Side-chain substitutions in a nanobody modelled against an Achromobacter flavin oxidoreductase

A surface made of small nonpolar side chains and bordered by charges poses a double problem: a binder must fit closely against shallow features while accommodating the polar groups beside them. The site considered here, on an NAD(P)H-dependent flavin oxidoreductase from Achromobacter, is such a surface, formed by alanine-containing helices and neighbouring loops. All structures are computed, and every statement about binding is a prediction drawn from them, not a measurement.

Target sequence, possibly a single domain of the enzyme: GLILVCAGAGGHAGTLSPFALVSEVRRFYDGPLILSGAITSGAQVLAALAMGVDFAYMGTRFIASEEANASEGYKSAIVEASAADILYTPFFTGIPGNYLKASIAAAGLDPANLPQPDSSASNFGSSRVKPWKDIWGAGQGVGNIGSVQPTRQIVDTLRREYAEAKTQLAARTFA

Starting nanobody: QVQLQESGGGLVQPGGSLRLSCAASGTSLSKKLLGWYRQAPGKERELVASISNKYLIYYAESVEGRFTISRDNVKNTLYLQMNSLKPEDTAMYYCRDWNTDSWGQGTQVTVSS

Here is the predicted structure of the unmutated complex.
Amino acid sequence: GLILVCAGAGGHAGTLSPFALVSEVRRFYDGPLILSGAITSGAQVLAALAMGVDFAYMGTRFIASEEANASEGYKSAIVEASAADILYTPFFTGIPGNYLKASIAAAGLDPANLPQPDSSASNFGSSRVKPWKDIWGAGQGVGNIGSVQPTRQIVDTLRREYAEAKTQLAARTFA
Amino acid sequence: QVQLQESGGGLVQPGGSLRLSCAASGTSLSKKLLGWYRQAPGKERELVASISNKYLIYYAESVEGRFTISRDNVKNTLYLQMNSLKPEDTAMYYCRDWNTDSWGQGTQVTVSS
Repeated sequence: GLILVCAGAGGHAGTLSPFALVSEVRRFYDGPLILSGAITSGAQVLAALAMGVDFAYMGTRFIASEEANASEGYKSAIVEASAADILYTPFFTGIPGNYLKASIAAAGLDPANLPQPDSSASNFGSSRVKPWKDIWGAGQGVGNIGSVQPTRQIVDTLRREYAEAKTQLAARTFA
Repeated sequence: QVQLQESGGGLVQPGGSLRLSCAASGTSLSKKLLGWYRQAPGKERELVASISNKYLIYYAESVEGRFTISRDNVKNTLYLQMNSLKPEDTAMYYCRDWNTDSWGQGTQVTVSS
């Protein structure tokens, strides 16, 4: 199976819209597909399935769960953030990814003025920020995450949202 | 329009204290990534402290233990409490809001005997 990582995924992320990415892959691949990127609600799960994927992958939503092993600072930063608080940059690993600007600043870096990457090659051998494990990945869907919740409650909410979205969609009339 | 205005600078003796304020208009500072920078004559501007929330606060090594950054959401104001001031702390101090990419005009802090 394949995991499709579209624009807006937390951590390492692509640049393609999920609509374009899923459509193009389905032209030549009919096996299991998982879609990752900015999925935080049951309605978004339904939308992913409607596009032809088999599973929706949610990372960021579950970091802000009571059971997640993330620090209080990480969970708090996710709950307080919107998409504008996410920086897409290759600076930390040489591969572009989405990170919380607040974690970058807490490491003593300026998220608006990171050094430019070498345009000709990855800098895997270059110096990296020493506490790169303290630079936190998060997807652009953070704006939909308003509280830290027990995992069971998150799942119950996703199921309810999915059912509501499905009902509302079924009630629409197409000409 | 977003505007940031610093105040509270001045002349102080070594070992003294000052409290800098950065009042914002046109934007809320609540839950924002905010910081204080300083620039001494002939030197590059440097990050002194930043705050996003109580878990995400940074202090430059040169000021840790002496300076405290804080935010008052009711007054919409960012603060820098500066204690045990040294001549090396002499600089123009600027507040910054990364969310709006805004800077204040600066307030001068001079520490001399």

Residues are numbered sequentially along each chain, not by an antibody scheme. Substitutions are always in the binder. Each variant is made from, and compared with, the reference, meaning the best design up to that point.

1. S30K+Y55L changes CDR1 residue S30, which has no stable contact, and CDR2 residue Y55, which lies against target E72, G73 and S76. The variant ranks lower, and its placement on the target is uncertain. Loss of the ring or addition of the charge could be responsible.

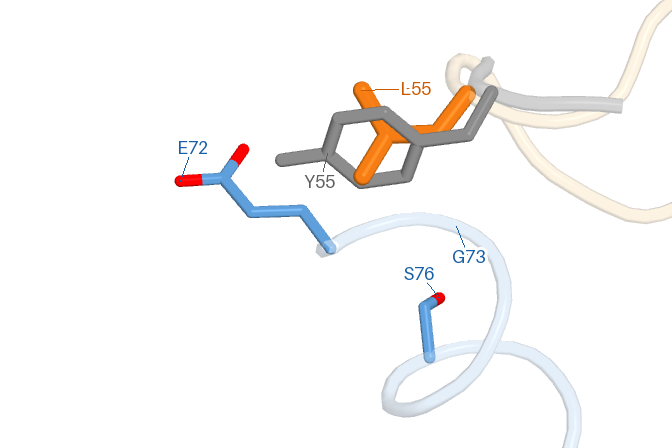
Y55L beside target E72, G73 and S76, with the old side chain gray, the new one orange and target residues blue. Each close-up shows one of several predicted models, with close polar atoms joined by dashes; some don't hold up in repeat predictions, and the text doesn't count them.

2. L33I alters a CDR1 leucine that rests on target K101, A102 and A105. Predicted affinity rises sharply, and the variant becomes the reference. I33 keeps K101 and A102 but leaves A105; elsewhere, binder L56 gains target A106, and binder Y37 loses its hydrogen bond to target D110. Branching nearer the backbone may change how the nanobody seats, but these contacts do not explain so large a gain.

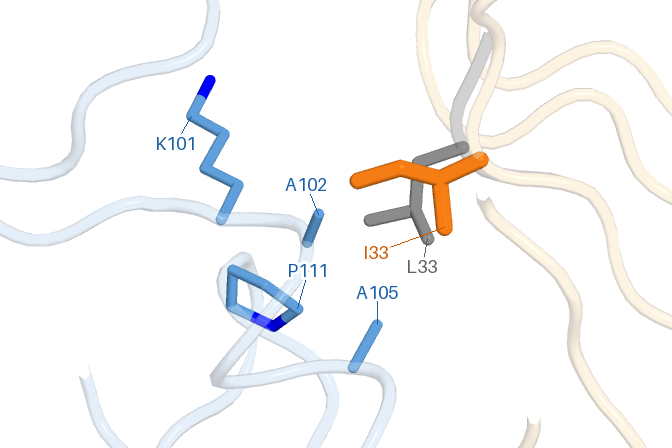
L33I with target K101, A102, A105 and P111.

3. Y55H replaces the tyrosine covering target E72, G73 and S76. The substitution is predicted to be damaging. Histidine still meets E72 and G73 but no longer S76, which suggests that a smaller side chain covers this stretch of helix less well.

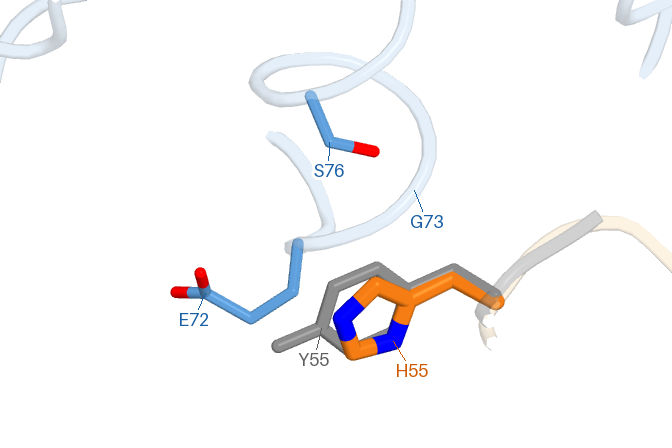
Y55H with target E72, G73 and S76.

4. K31D reverses the charge of a CDR1 residue lying against target E80. Predicted affinity decreases. The aspartate remains in contact with E80, so repulsion between the carboxylates is the likely cause.

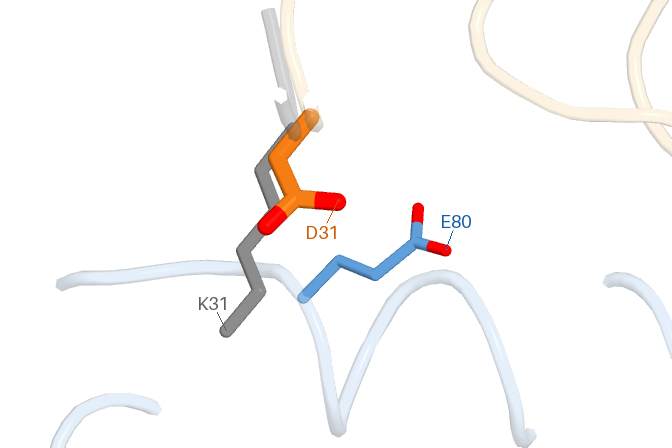
K31D next to target E80.

5. Y58N+N99D changes CDR2 residue Y58, which spans target A106, A107 and G108, and CDR3 residue N99, which hydrogen-bonds to target D85. This variant ranks below the reference. N58 retains only A106, while D99 loses the hydrogen bond and brings a negative charge close to D85. Reduced packing and repulsion are both plausible costs, and they cannot be separated here.

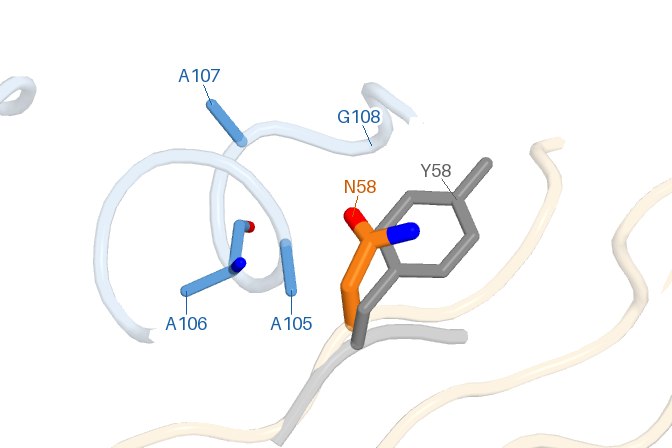
Y58N with target A105, A106, A107 and G108.

6. S52F+I57M enlarges CDR2 residue S52, which only grazes target E80 and A102, and replaces I57, which brushes target A106. The pair is predicted to be advantageous, and both substitutions enter the reference. F52 packs against A77, E80 and A102, whereas M57 remains peripheral. Binder I33 gains target A105, and binder K31 leaves E80. The ring may fill space that serine left open, although neither substitution is tested alone.

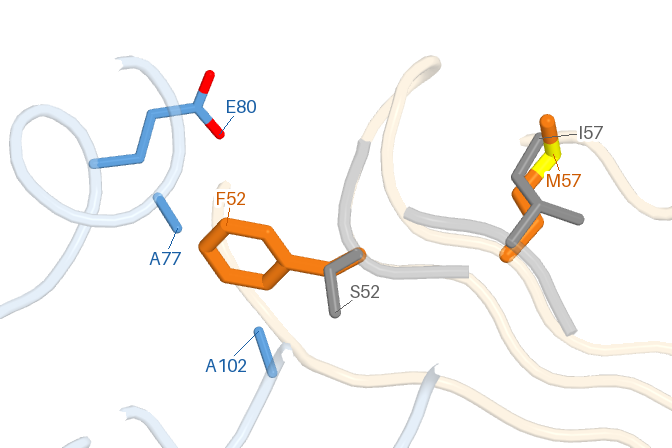
S52F+I57M with target A77, E80 and A102.

7. I33L+N53S combines a return to leucine at the position touching target K101, A102 and A105 with a shortening of CDR2 residue N53, which hydrogen-bonds to target S76 and E80. Predicted affinity falls steeply. L33 keeps the same partners, but S53 scarcely reaches S76 and E80. Binder W98 also loses target A105 and L109. New hydrogen bonds from binder Y37 to target D110 and binder Y55 to target E72, and contact of binder F52 with target A81, apparently do not compensate.

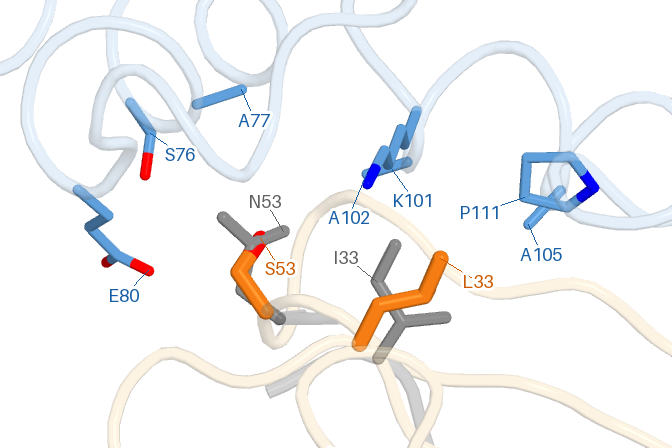
I33L+N53S with target S76, A77, E80, K101, A102, A105 and P111.

8. I33R+N99D introduces charges in place of the isoleucine on target K101, A102 and A105 and the asparagine bonded to target D85. The variant ranks much lower, and no reliable binding arrangement emerges. Arginine would crowd a largely nonpolar contact beside K101, and aspartate would face D85, so either could contribute.

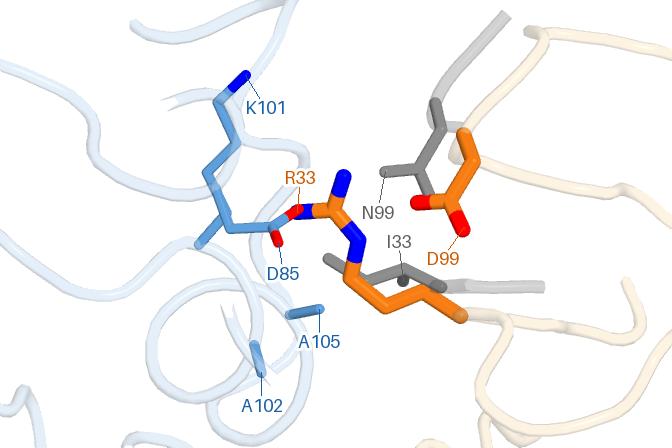
I33R+N99D with target D85, K101, A102 and A105.

9. N53Y puts an aromatic ring where the asparagine hydrogen-bonds to target S76 and E80. It is predicted to be severely damaging, and the model cannot place the nanobody with confidence. Tyrosine is probably too bulky to reproduce the bonding geometry of the compact amide.

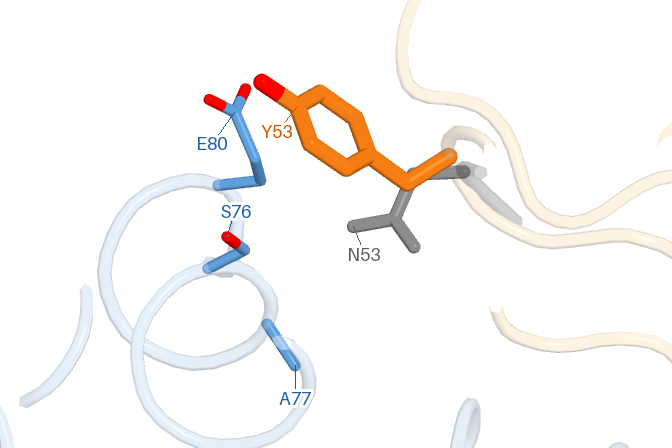
N53Y with target S76, A77 and E80.

10. F52I+N53H changes adjacent residues, the phenylalanine on target A77, E80 and A102 and the asparagine bonded to target S76 and E80. Predicted affinity decreases greatly, with no dependable model of the complex. Poorer packing at 52 and disrupted hydrogen bonding at 53 are both possible explanations.

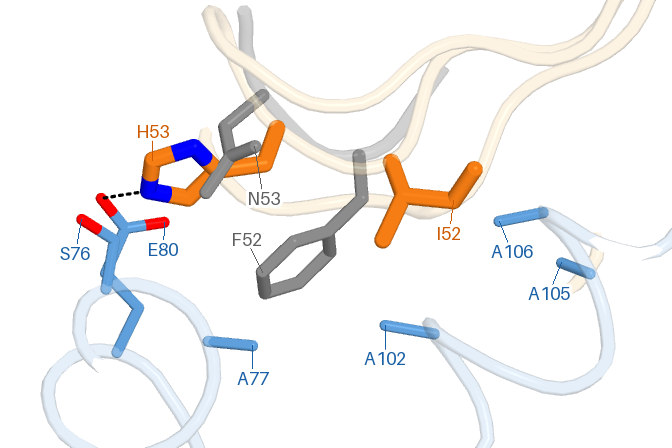
F52I+N53H with target S76, A77, E80, A102, A105 and A106.

11. S50G+Y58I removes a CDR2 serine side chain in marginal contact with target A105 and replaces the tyrosine over target A106, A107 and G108. The variant ranks far lower, and its orientation is unresolved. Glycine may loosen the backbone, and isoleucine lacks the flat face of tyrosine, but their shares of the loss are unknown.

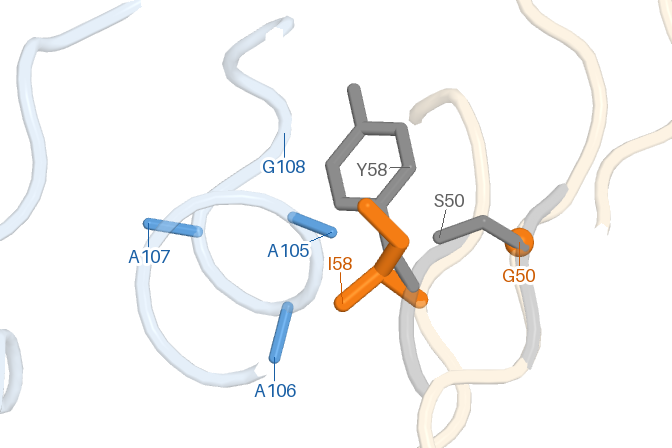
S50G+Y58I laid onto the pose of the reference, with target A105, A106, A107 and G108.

12. Y58R changes only the tyrosine spanning target A106, A107 and G108. Predicted affinity falls. Arginine reaches the same residues, while binder N53 adds packing against target E80 and binder I33 loses target A105. The contacts give no clear explanation, but a rigid, uncharged ring may suit this alanine and glycine surface better than a flexible, charged chain.

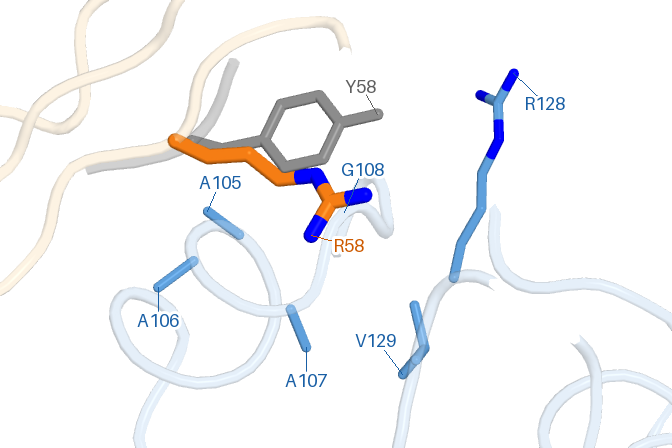
Y58R with target A105, A106, A107, G108, R128 and V129.

13. I33L, by itself, replaces the isoleucine on target K101, A102 and A105. It is predicted to be tolerated, ranking about level with the reference, which keeps I33. Leucine holds the same partners. Binder Y37, F52 and N53 gain contacts with target D110, A81 and E80, respectively, while binder L56 loses target A106 and binder W98 loses target A105 and L109. The advantage of isoleucine in variant 2 thus seems to depend on the surrounding sequence, and the loss in variant 7 points mainly to N53S.

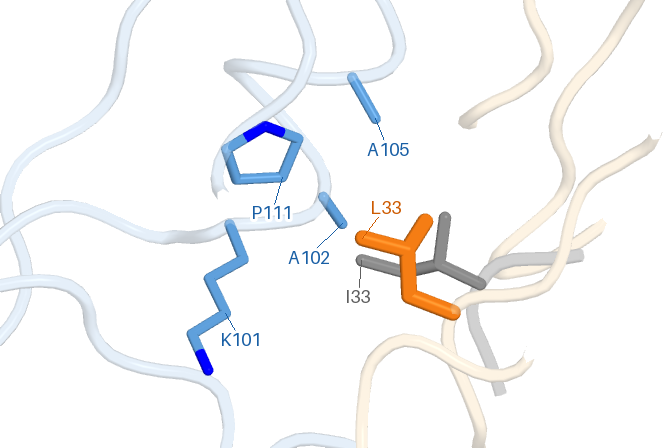
I33L with target K101, A102, A105 and P111.

14. R96Y replaces the CDR3 arginine that forms a salt bridge with target D110. The variant ranks lower. Tyrosine makes no persistent contact, and binder I33 loses target A105. Removal of the charge pair is the simplest explanation.

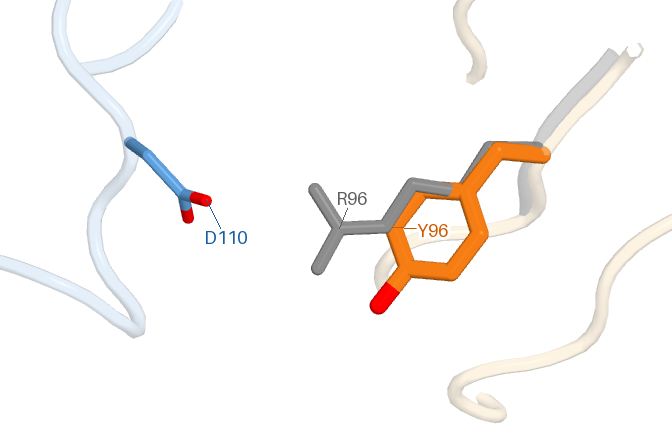
R96Y near target D110.

15. F52E+Y58V replaces the rings lying on target A77, E80 and A102 and on target A106, A107 and G108. The combination is predicted to be highly damaging, and the nanobody has no well-defined position. Glutamate would approach the like-charged E80, and valine would cover less surface than tyrosine; both may matter.

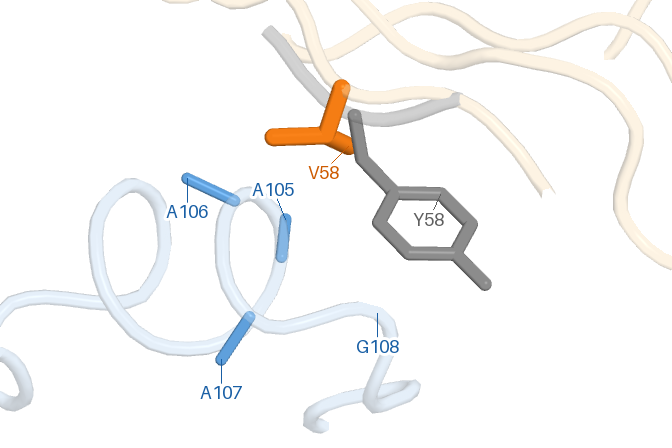
Y58V laid onto the pose of the reference, with target A105, A106, A107 and G108.

The best design is variant 6, which carries L33I+S52F+I57M relative to the start. It ranks far above the starting nanobody, and its interface is predicted with confidence.

Final sequence: QVQLQESGGGLVQPGGSLRLSCAASGTSLSKKILGWYRQAPGKERELVASIFNKYLMYYAESVEGRFTISRDNVKNTLYLQMNSLKPEDTAMYYCRDWNTDSWGQGTQVTVSS

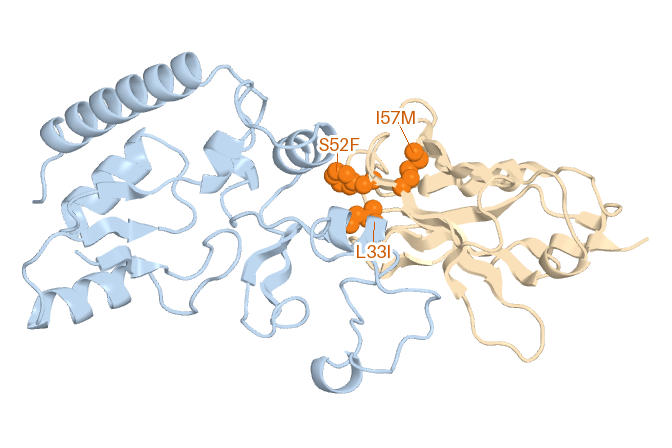
The whole final complex, with the target pale blue, the binder pale orange and side chains that differ from the start as orange spheres.

The predictions favor broad packing over the target's small residues, together with matched polar partners for its carboxylates. Binder position 33 suits a branched aliphatic residue against target K101, A102 and A105, with isoleucine and leucine comparable in the final background. Tyrosine is preferred at 55, over target E72, G73 and S76, and at 58, over A106 to G108. Phenylalanine at 52 covers target A77, E80 and A102, though its benefit is seen only together with M57. Binder L47, L56 and W98 complete the packing but are untested.

Among polar contacts, the predictions favor asparagine at binder position 53 for target S76 and E80, and arginine at 96 for D110. Asparagine at 99 bonds to target D85, but is never changed alone. They argue against acidic side chains facing E80 or D85, against shortening or enlarging N53, and against giving up the tyrosine rings at 55 and 58.